Study questions: a minibinder for a thioredoxin-like fold protein

The target is a thioredoxin-like fold domain-containing protein from Salinicoccus; the sequence shown may be one domain of it.

Target sequence: MNMEYAPPLSFGRDGAKKHVEVFLNTACPYCLNFFLAAHEAVMPRVESGEVRYTIKHYDKPKVRLLHGTIANLFLDYNQPNEAYEIMKSLFLTQKEWAHLDSGEIEQMMKQEYGCQEQRSTMNLSLDITKEALERSISVVPTVFINGEKFEFDSMSEPRQISEKLANILDW

Starting binder, 66 residues: DDEDEEFTEEELEIYADPINYLYIRYEEALKERGFDPEDKELKRYMFDHFFDMMRKILKEMKKNYQ

The predicted pose of the binder on its target:
Amino acid sequence: MNMEYAPPLSFGRDGAKKHVEVFLNTACPYCLNFFLAAHEAVMPRVESGEVRYTIKHYDKPKVRLLHGTIANLFLDYNQPNEAYEIMKSLFLTQKEWAHLDSGEIEQMMKQEYGCQEQRSTMNLSLDITKEALERSISVVPTVFINGEKFEFDSMSEPRQISEKLANILDW
Amino acid sequence: DDEDEEFTEEELEIYADPINYLYIRYEEALKERGFDPEDKELKRYMFDHFFDMMRKILKEMKKNYQ
Repeated sequence: MNMEYAPPLSFGRDGAKKHVEVFLNTACPYCLNFFLAAHEAVMPRVESGEVRYTIKHYDKPKVRLLHGTIANLFLDYNQPNEAYEIMKSLFLTQKEWAHLDSGEIEQMMKQEYGCQEQRSTMNLSLDITKEALERSISVVPTVFINGEKFEFDSMSEPRQISEKLANILDW
Repeated sequence: DDEDEEFTEEELEIYADPINYLYIRYEEALKERGFDPEDKELKRYMFDHFFDMMRKILKEMKKNYQ
């Protein structure tokens, strides 16, 4: 077997009462809104032990998402805290890099973030895409809480999304 | 961000590069996974969409070089 493996990005204890699962892409502006909202509403509840949080970077083969896929191939999901922090930086600076050419994105990942292209991430990308097909997940962001789809307006401000998340997670 | 979007000429220049960059990498990775029947739908999905994206780019380039 020449393939390397990495797990999806996941935080929190196995016994947590709630599980938040998101399919997202770092080039997607609506995913940025959810990511910021979840950073505020979900991560504190991960730290308290209330919530387990899984992030699946869905490399859907669509023209407007490809730049996010290029950046994703450089994240090391076997270093989950580092991958999360770099993903946060990619979302926060999205407008600066998401239209750069592939060589410029590669140089950004290597030089600004100290990353290298990861074969394990390519395999994870394919596994997440396969899972999305099997579950009929066709858009990003798509969010589940305890296996039920979380409905929200992805165009709304992050604070509005975080308040909705908090209400559901505190129930 | 769907397949039916009209692309400006500027957008086509932006997207042609990452299509080629990623197609090569995904083609190699899918071949390394071998002949797994459970990957059949995944392979069809990925190649169909990359070919569709490439076809749209080639169509627009053809207009520009008349």

Every structure and every outcome below is a prediction model's view of the interface, not a laboratory measurement.

Problem: Is the starting binder improved by L42->M?

Solution: It appears not; predicted binding worsens sharply. L42 sits on the binder's second helix, against target L126, T129 and K130, and M42 still touches all three. Nearby, the binder's E38 trades a backbone hydrogen bond to K130 for a salt bridge with it, and Y45 loses T129. Both side chains are nonpolar and the contacts mostly survive, so they don't explain so large a drop. The starting design remains the running best.

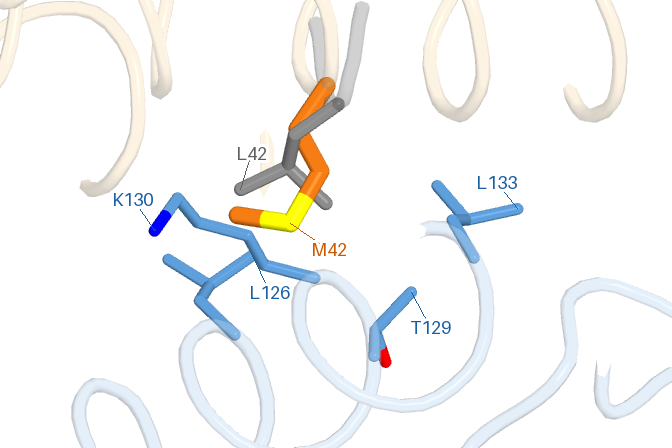
L42->M in close-up, with the old side chain gray, the new one orange and target residues L126, T129, K130 and L133 blue. Only one of the repeated predictions is pictured each time, with dashes for its possible hydrogen bonds; only those that persist from model to model count as bonds in the text.

Problem: Rate D1->W, made on the starting design, as positive, negative or null for affinity.

Solution: Null, most likely. D1 lies in the loop at the very start of the binder, where it only grazes target K62. W1 makes no lasting contact with the target at all. A large aromatic ring can add contact only where it has a surface to rest on, and here it seems to find none. The mutation is not carried forward.

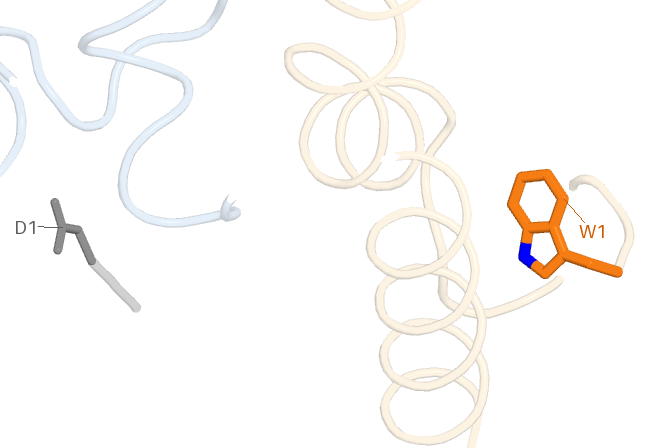
D1->W in close-up, with no target residue near enough to be drawn.

Problem: Is binding to the target worse or better with Y21->R + E38->Y + F50->K, again on the starting design?

Solution: Worse, by a wide margin, in the prediction. On the first helix, Y21 rests against target I70 and S102 and hydrogen-bonds to E106. On the second, E38 gives a backbone hydrogen bond to K130, and F50 lies against P61. With all three changed, the model no longer places the binder with confidence, so the new side chains have no contacts to trust. Two aromatic residues become positively charged, which may cost nonpolar contact, but the round can't say which mutation matters most. The starting design stays in place.

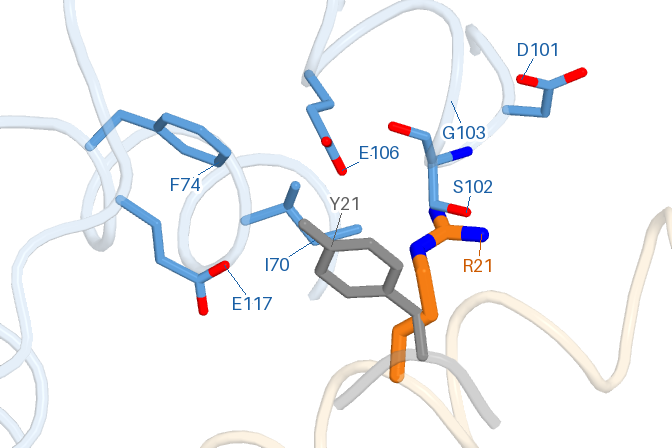
Y21->R in close-up, laid onto the earlier design's pose, with target residues including I70, S102 and E106.

Problem: Describe the change in predicted affinity resulting from Y15->K on the starting design.

Solution: Predicted affinity rises. Y15, on the first helix, touches target V63, R64 and H67, while K15 holds no steady contact. Two neighbours in the binder lose something as well: F7 its contact with V63, and E11 its salt bridge with R64. On paper this is a poorer interface, so the contacts don't explain the gain. The mutation is kept, and the starting design plus K15 becomes the running best.

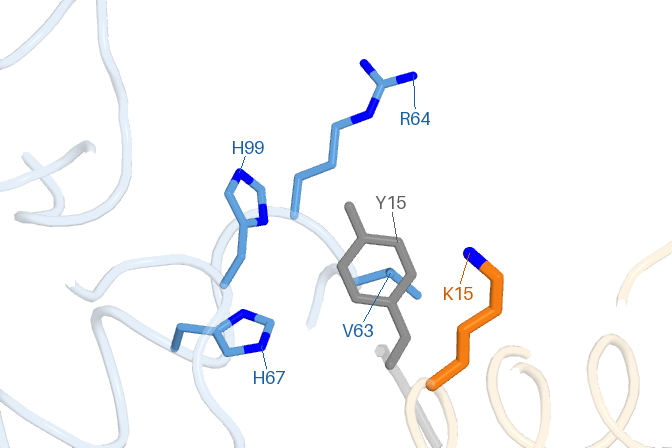
Y15->K in close-up, with target residues V63, R64, H67 and H99.

Problem: Does M53->N reduce the running best's affinity for the target?

Solution: Yes, predicted affinity seems to decrease, and by a lot. M53, on the second helix, reaches target P61, K62, V63 and L66. N53 does little more than brush P61. Asparagine is shorter and polar, so it probably can't replace the nonpolar contact that methionine makes. The running best keeps M53.

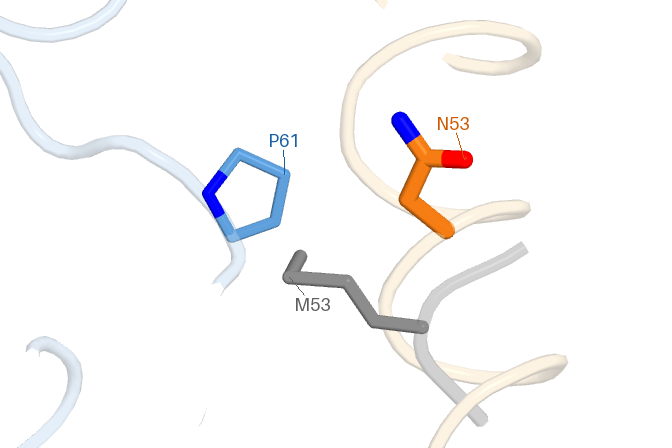
M53->N in close-up, with target residue P61.

Problem: Is E38->F a neutral change to the running best as far as binding goes?

Solution: No, it's detrimental, and the predicted loss is large. E38 is near the start of the second helix. In the running best it makes only slight contact with target K130, and F38 does the same. The contacts therefore say little about the cause. One possibility is that a negative charge near the positively charged K130 helps, and phenylalanine has none to offer. E38 stays.

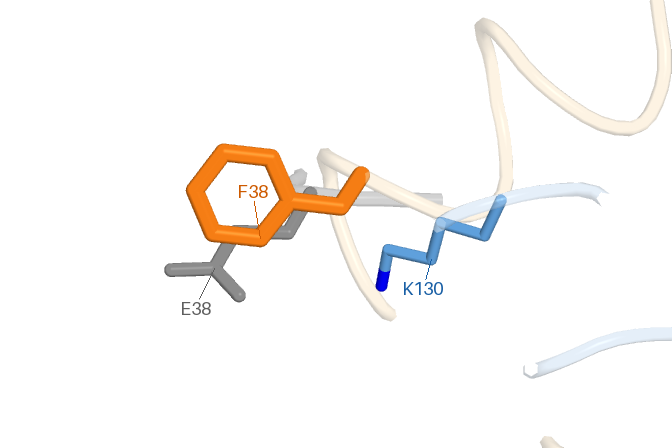
E38->F in close-up, with target residue K130.

Problem: Is the running best improved by D17->Q + L22->Q + M53->K?

Solution: It appears not; predicted binding worsens greatly. On the first helix, D17 contacts target S102 and hydrogen-bonds to both its side chain and its backbone, while L22 covers L66, T69 and I70. M53 touches P61, K62, V63 and L66. The triple variant has no reliable modelled position. Two nonpolar side chains have become polar or charged, which probably suits this surface poorly, though the three effects can't be separated. The running best is unchanged.

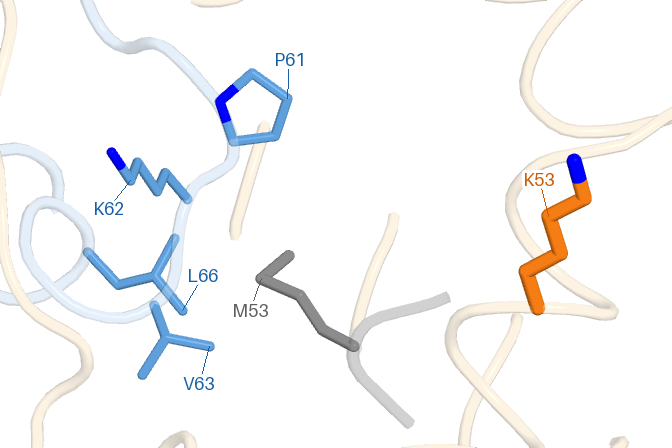
M53->K in close-up, laid onto the earlier design's pose, with target residues P61, K62, V63 and L66.

Problem: Rate D36->S + E41->A + M53->N, made on the running best, as positive, negative or null for affinity.

Solution: Negative, most likely, and strongly so. D36, in the loop between the helices, has no steady contact before or after. E41, on the second helix, grazes target L133, and A41 loses even that. N53 loses all four of the target residues that M53 touches. Since M53->N alone already brought a large predicted loss, it could account for this one, though the other two mutations may add to it. None of the three is kept.

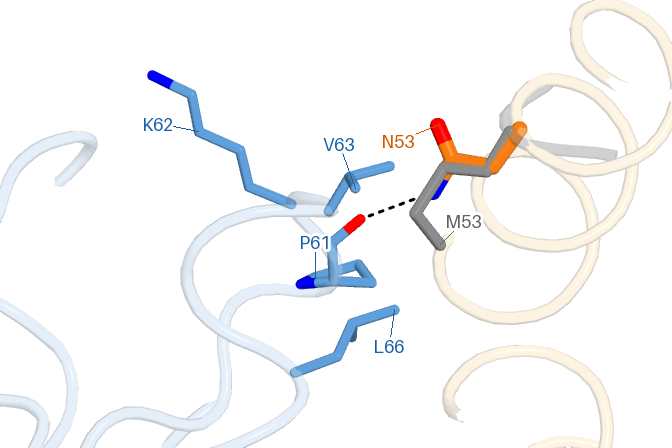
M53->N in close-up, with target residues P61, K62, V63 and L66.

Problem: Is binding to the target worse or better when the running best takes D17->N + Y21->F + Y26->H?

Solution: Worse, and far worse, by prediction. All three positions are on the first helix. D17 hydrogen-bonds to target S102, Y21 touches I70 and S102 and hydrogen-bonds to E106, and Y26 touches T69, M122 and L126 with a hydrogen bond to S125. The model is unsure where the variant sits. Phenylalanine lacks tyrosine's hydroxyl, so a lost hydrogen bond at position 21 may contribute, but the blame can't be divided. The running best stands.

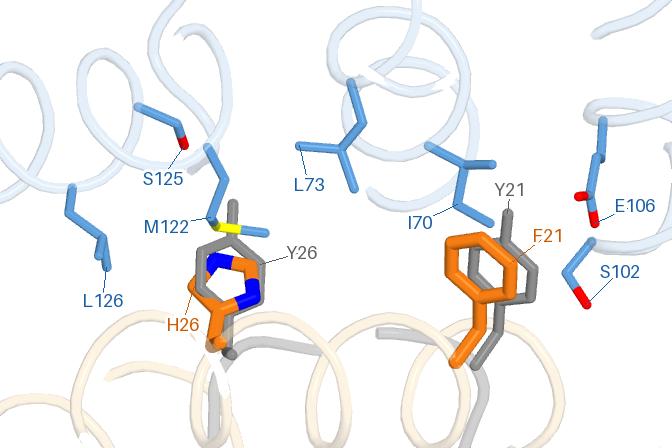
Y21->F and Y26->H in close-up, with target residues including I70, E106, M122 and S125.

Problem: Describe the change in predicted affinity when D17->N + D48->G + M53->N are made on the running best.

Solution: Predicted affinity falls steeply. N17 only skims target S102, where D17 had hydrogen bonds. D48, on the second helix, has no steady contact, and neither does G48. N53 keeps P61 but loses K62, V63 and L66. Elsewhere, the binder's Y21 loses its hydrogen bond to E106, while Y26 gains contact with L73. Swapping M53 for asparagine is damaging by itself in the predictions, so it is likely part of the cause; the shares of the other two stay open. The running best is not replaced.

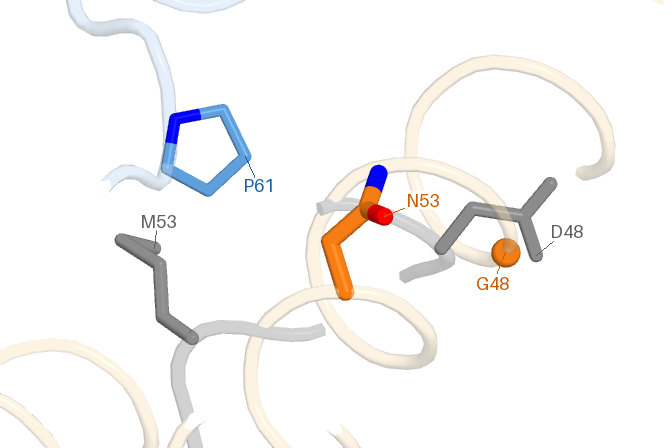
M53->N and D48->G in close-up, with target residue P61.

Problem: Does D17->N, alone on the running best, reduce the binder's affinity for the target?

Solution: Yes, predicted affinity seems to decrease, plainly though not drastically. D17 loses its contact with target S102, including the hydrogen bonds to that residue's side chain and backbone. The binder's Y21 also loses its hydrogen bond to E106. Asparagine is almost the same size as aspartate but uncharged, so the negative charge probably helps hold this spot. D17 is retained.

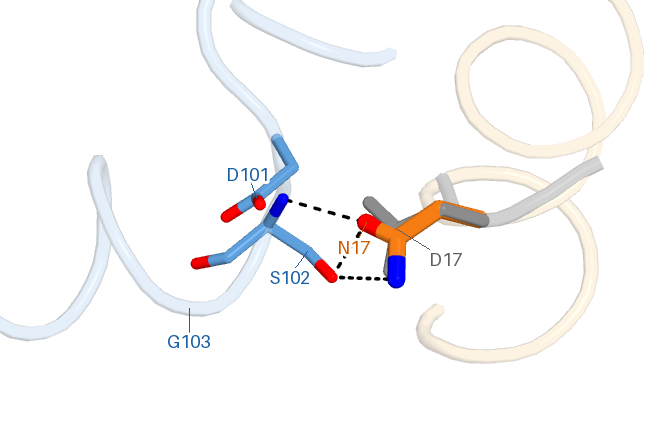
D17->N in close-up, with target residues D101, S102 and G103.

Problem: Is A29->Q + L30->A + L42->F a neutral change to the running best as far as binding goes?

Solution: No, it's detrimental, with a large predicted loss. Near the end of the first helix, A29 touches target M122 and L30 touches L126. Across on the second helix, L42 meets L126, T129 and K130. The variant gets no trustworthy placement. Alanine is much smaller than leucine, so L30->A may give up nonpolar contact with L126, but the round doesn't isolate any of the three. All are dropped.

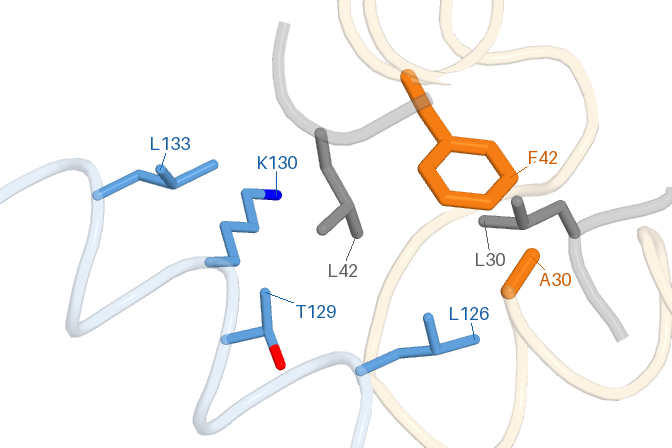
L42->F and L30->A in close-up, laid onto the earlier design's pose, with target residues L126, T129, K130 and L133.

Problem: Is the running best improved by E38->Q + D39->Y + L42->M?

Solution: It appears not; predicted binding worsens, though not severely. All three positions are on the second helix. Q38 now rests against target K130. Y39 gives up D39's salt bridge with K130, touches L126 and K130 instead, and hydrogen-bonds to D127. M42 keeps its old contacts and adds L133. Elsewhere, the binder's R33 gains N123 and F50 loses P61. Several contacts are gained, yet the result is poorer; two negative charges near K130 are gone, which may matter. The running best holds.

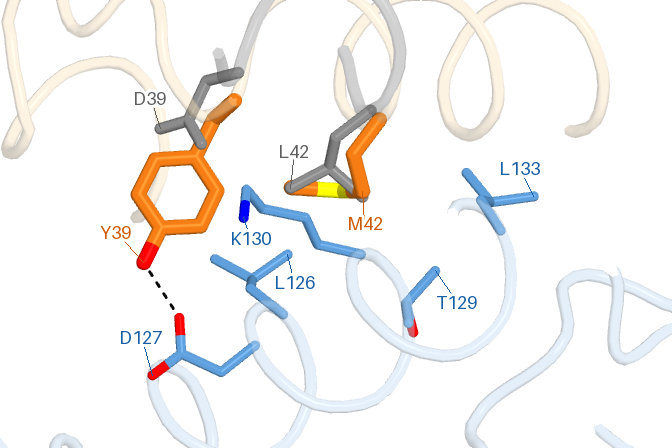
L42->M and D39->Y in close-up, with target residues including L126, D127, K130 and L133.

Problem: Rate D17->N + D39->P + L42->F, made on the running best, as positive, negative or null for affinity.

Solution: Negative, most likely, and by a large amount. D17 hydrogen-bonds to target S102, D39 forms a salt bridge with K130, and L42 touches L126, T129 and K130. The modelled position of the variant can't be relied on. Proline has no charge to offer K130 and tends to disrupt helices, which may hurt at position 39. D17->N is harmful alone in the predictions, but the loss here is larger, and the rest can't be assigned. Nothing is carried forward.

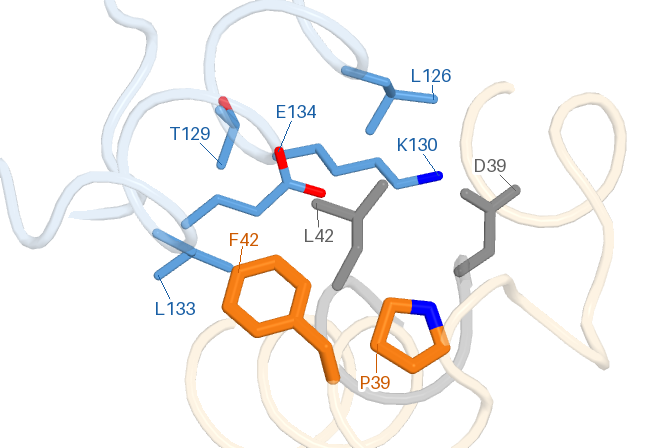
L42->F and D39->P in close-up, laid onto the earlier design's pose, with target residues including L126, T129, K130 and L133.

Problem: Is binding to the target worse or better with R25->Y + L30->K + E32->R on the running best?

Solution: Worse, and much worse, the model suggests. These positions are on the first helix. R25 touches target E117 and pairs with it in a salt bridge, L30 lies against L126, and E32 forms a salt bridge with R119. The variant has no dependable pose. E32->R would place positive charge near positive charge, and R25->Y removes the partner for E117, so lost charge pairing is a likely factor, shared in unknown parts with L30->K. The running best is kept.

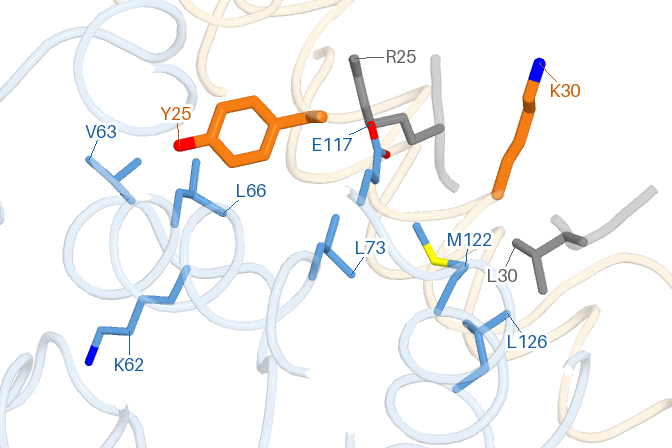
R25->Y and L30->K in close-up, laid onto the earlier design's pose, with target residues including E117, M122 and L126.

Problem: Describe the change in predicted affinity resulting from L42->F alone on the running best.

Solution: Predicted affinity falls heavily. L42's contacts with target L126, T129 and K130 all vanish, and F42 finds no steady replacement. The binder's Y45 also loses T129. Phenylalanine is bulkier and aromatic, methionine is longer and more flexible, and neither has served here, so the site probably suits leucine's compact shape. This single mutation is enough for a large predicted loss, which bears on the earlier rounds that included it. L42 stays.

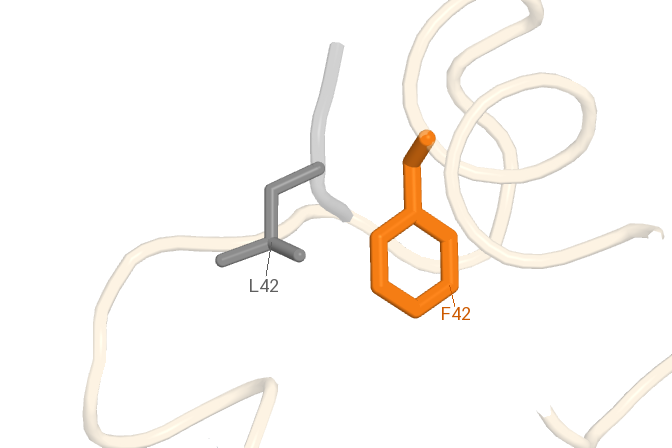
L42->F in close-up, with no target residue near enough to be drawn.

Problem: Does D17->E + L22->N + Y45->H reduce the running best's affinity for the target?

Solution: Yes, predicted affinity seems to decrease, and greatly. D17 hydrogen-bonds to target S102, L22 covers L66, T69 and I70, and Y45, on the second helix, touches P61, T129 and L133. The model can't place this variant with assurance. E17 keeps the negative charge but is longer. N22 is polar where the neighbouring target residues are partly nonpolar, a plausible cost, though no mutation is tested alone here. The running best is unchanged.

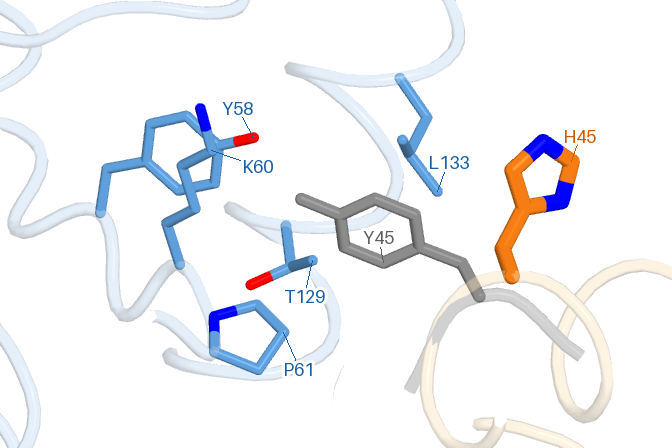
Y45->H in close-up, laid onto the earlier design's pose, with target residues including P61, T129 and L133.

Problem: Is A16->I + P18->Q + I57->L a neutral change to the running best as far as binding goes?

Solution: No, it's beneficial, by prediction. On the first helix, P18 touches only target L66; Q18 touches L66, H67 and I70, and its side chain hydrogen-bonds to the backbone of L100. I16, like A16, has no steady contact. Near the end of the second helix, L57 reaches V63, which I57 does not. Elsewhere in the binder, F7 regains V63, I14 touches D101, and K15 hydrogen-bonds to the backbone of V63, while D17 loses some contact with S102. Glutamine's side chain can hydrogen-bond and proline's can't, which may help, but the gain belongs to the three together. All are kept, and this is the new running best.

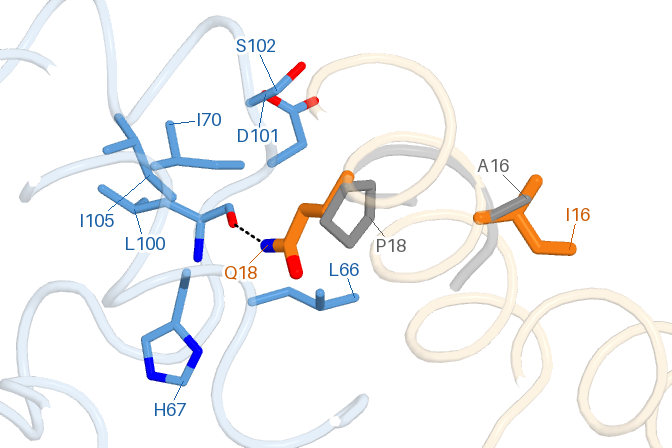
P18->Q and A16->I in close-up, with target residues including L66, H67, I70 and L100.

Problem: Is the running best improved by R33->L + Y45->I + M53->F?

Solution: It appears not; predicted binding worsens badly. R33, late in the first helix, hydrogen-bonds to target N123 and forms a salt bridge with D127; L33 touches only M1. I45 meets K130 but loses P61, T129 and L133. F53 keeps P61 and loses K62, V63 and L66. The binder's Y26, L30 and L42 each lose a contact too. Leucine can't form arginine's salt bridge, a likely part of the loss, though the three mutations aren't separated. The running best remains as it was.

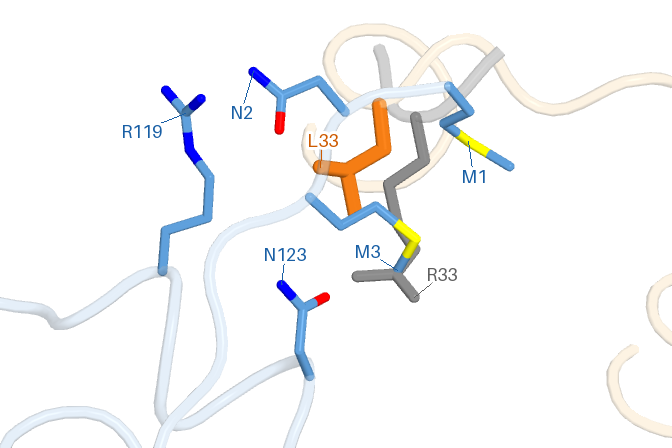
R33->L in close-up, with target residues including M1, M3, R119 and N123.

The overall best is therefore the starting design with Y15->K + A16->I + P18->Q + I57->L. It is predicted to bind better than the start, and its modelled interface is a confident one. K15 now touches target V63 and H67 as well as hydrogen-bonding to the backbone of V63.

Final binder: DDEDEEFTEEELEIKIDQINYLYIRYEEALKERGFDPEDKELKRYMFDHFFDMMRKLLKEMKKNYQ

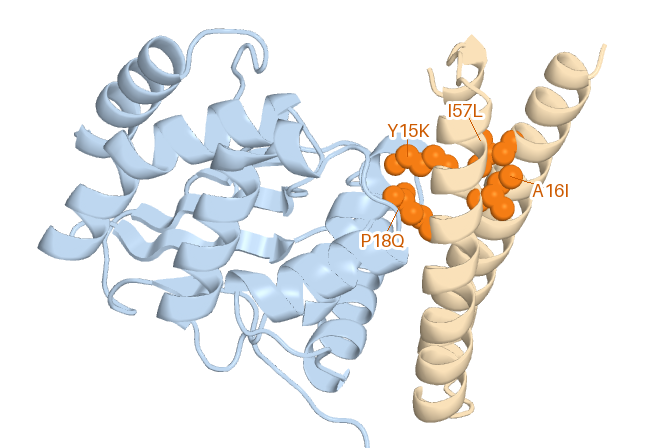
The whole final complex, with the target pale blue, the binder pale orange and the side chains that differ from the start as orange spheres.

What does this target want from a binder? The predictions favor two helices that combine nonpolar contact with well-placed charge. The clearest lessons come from mutations tried alone. Position 42 favors leucine, beside target L126, T129 and K130; methionine and phenylalanine both fare worse. Position 53 favors methionine, reaching P61, K62, V63 and L66; asparagine is costly, and lysine and phenylalanine appear only in losing combinations. Position 17 favors aspartate, hydrogen-bonded to S102; asparagine is worse, while glutamine and glutamate were tried only in company. Position 38 favors glutamate, though its contacts don't show why. Position 15 favors lysine over tyrosine, and position 1 seems not to matter when changed to tryptophan.

Other lessons are less certain, because the mutations came together. Q18, with I16 and L57, goes with a predicted gain. Keeping L22 and L30 nonpolar, Y21, Y26 and Y45 as tyrosines, and F50 aromatic looks prudent. So does keeping the charges that face opposite charges on the target: R25 with E117, R33 with D127, and D39 with K130. What to avoid, on this evidence, is polar or charged replacements in the nonpolar contacts, loss of the negative charge at position 17, and the assumption that a similar side chain, or a longer list of contacts, means tighter predicted binding.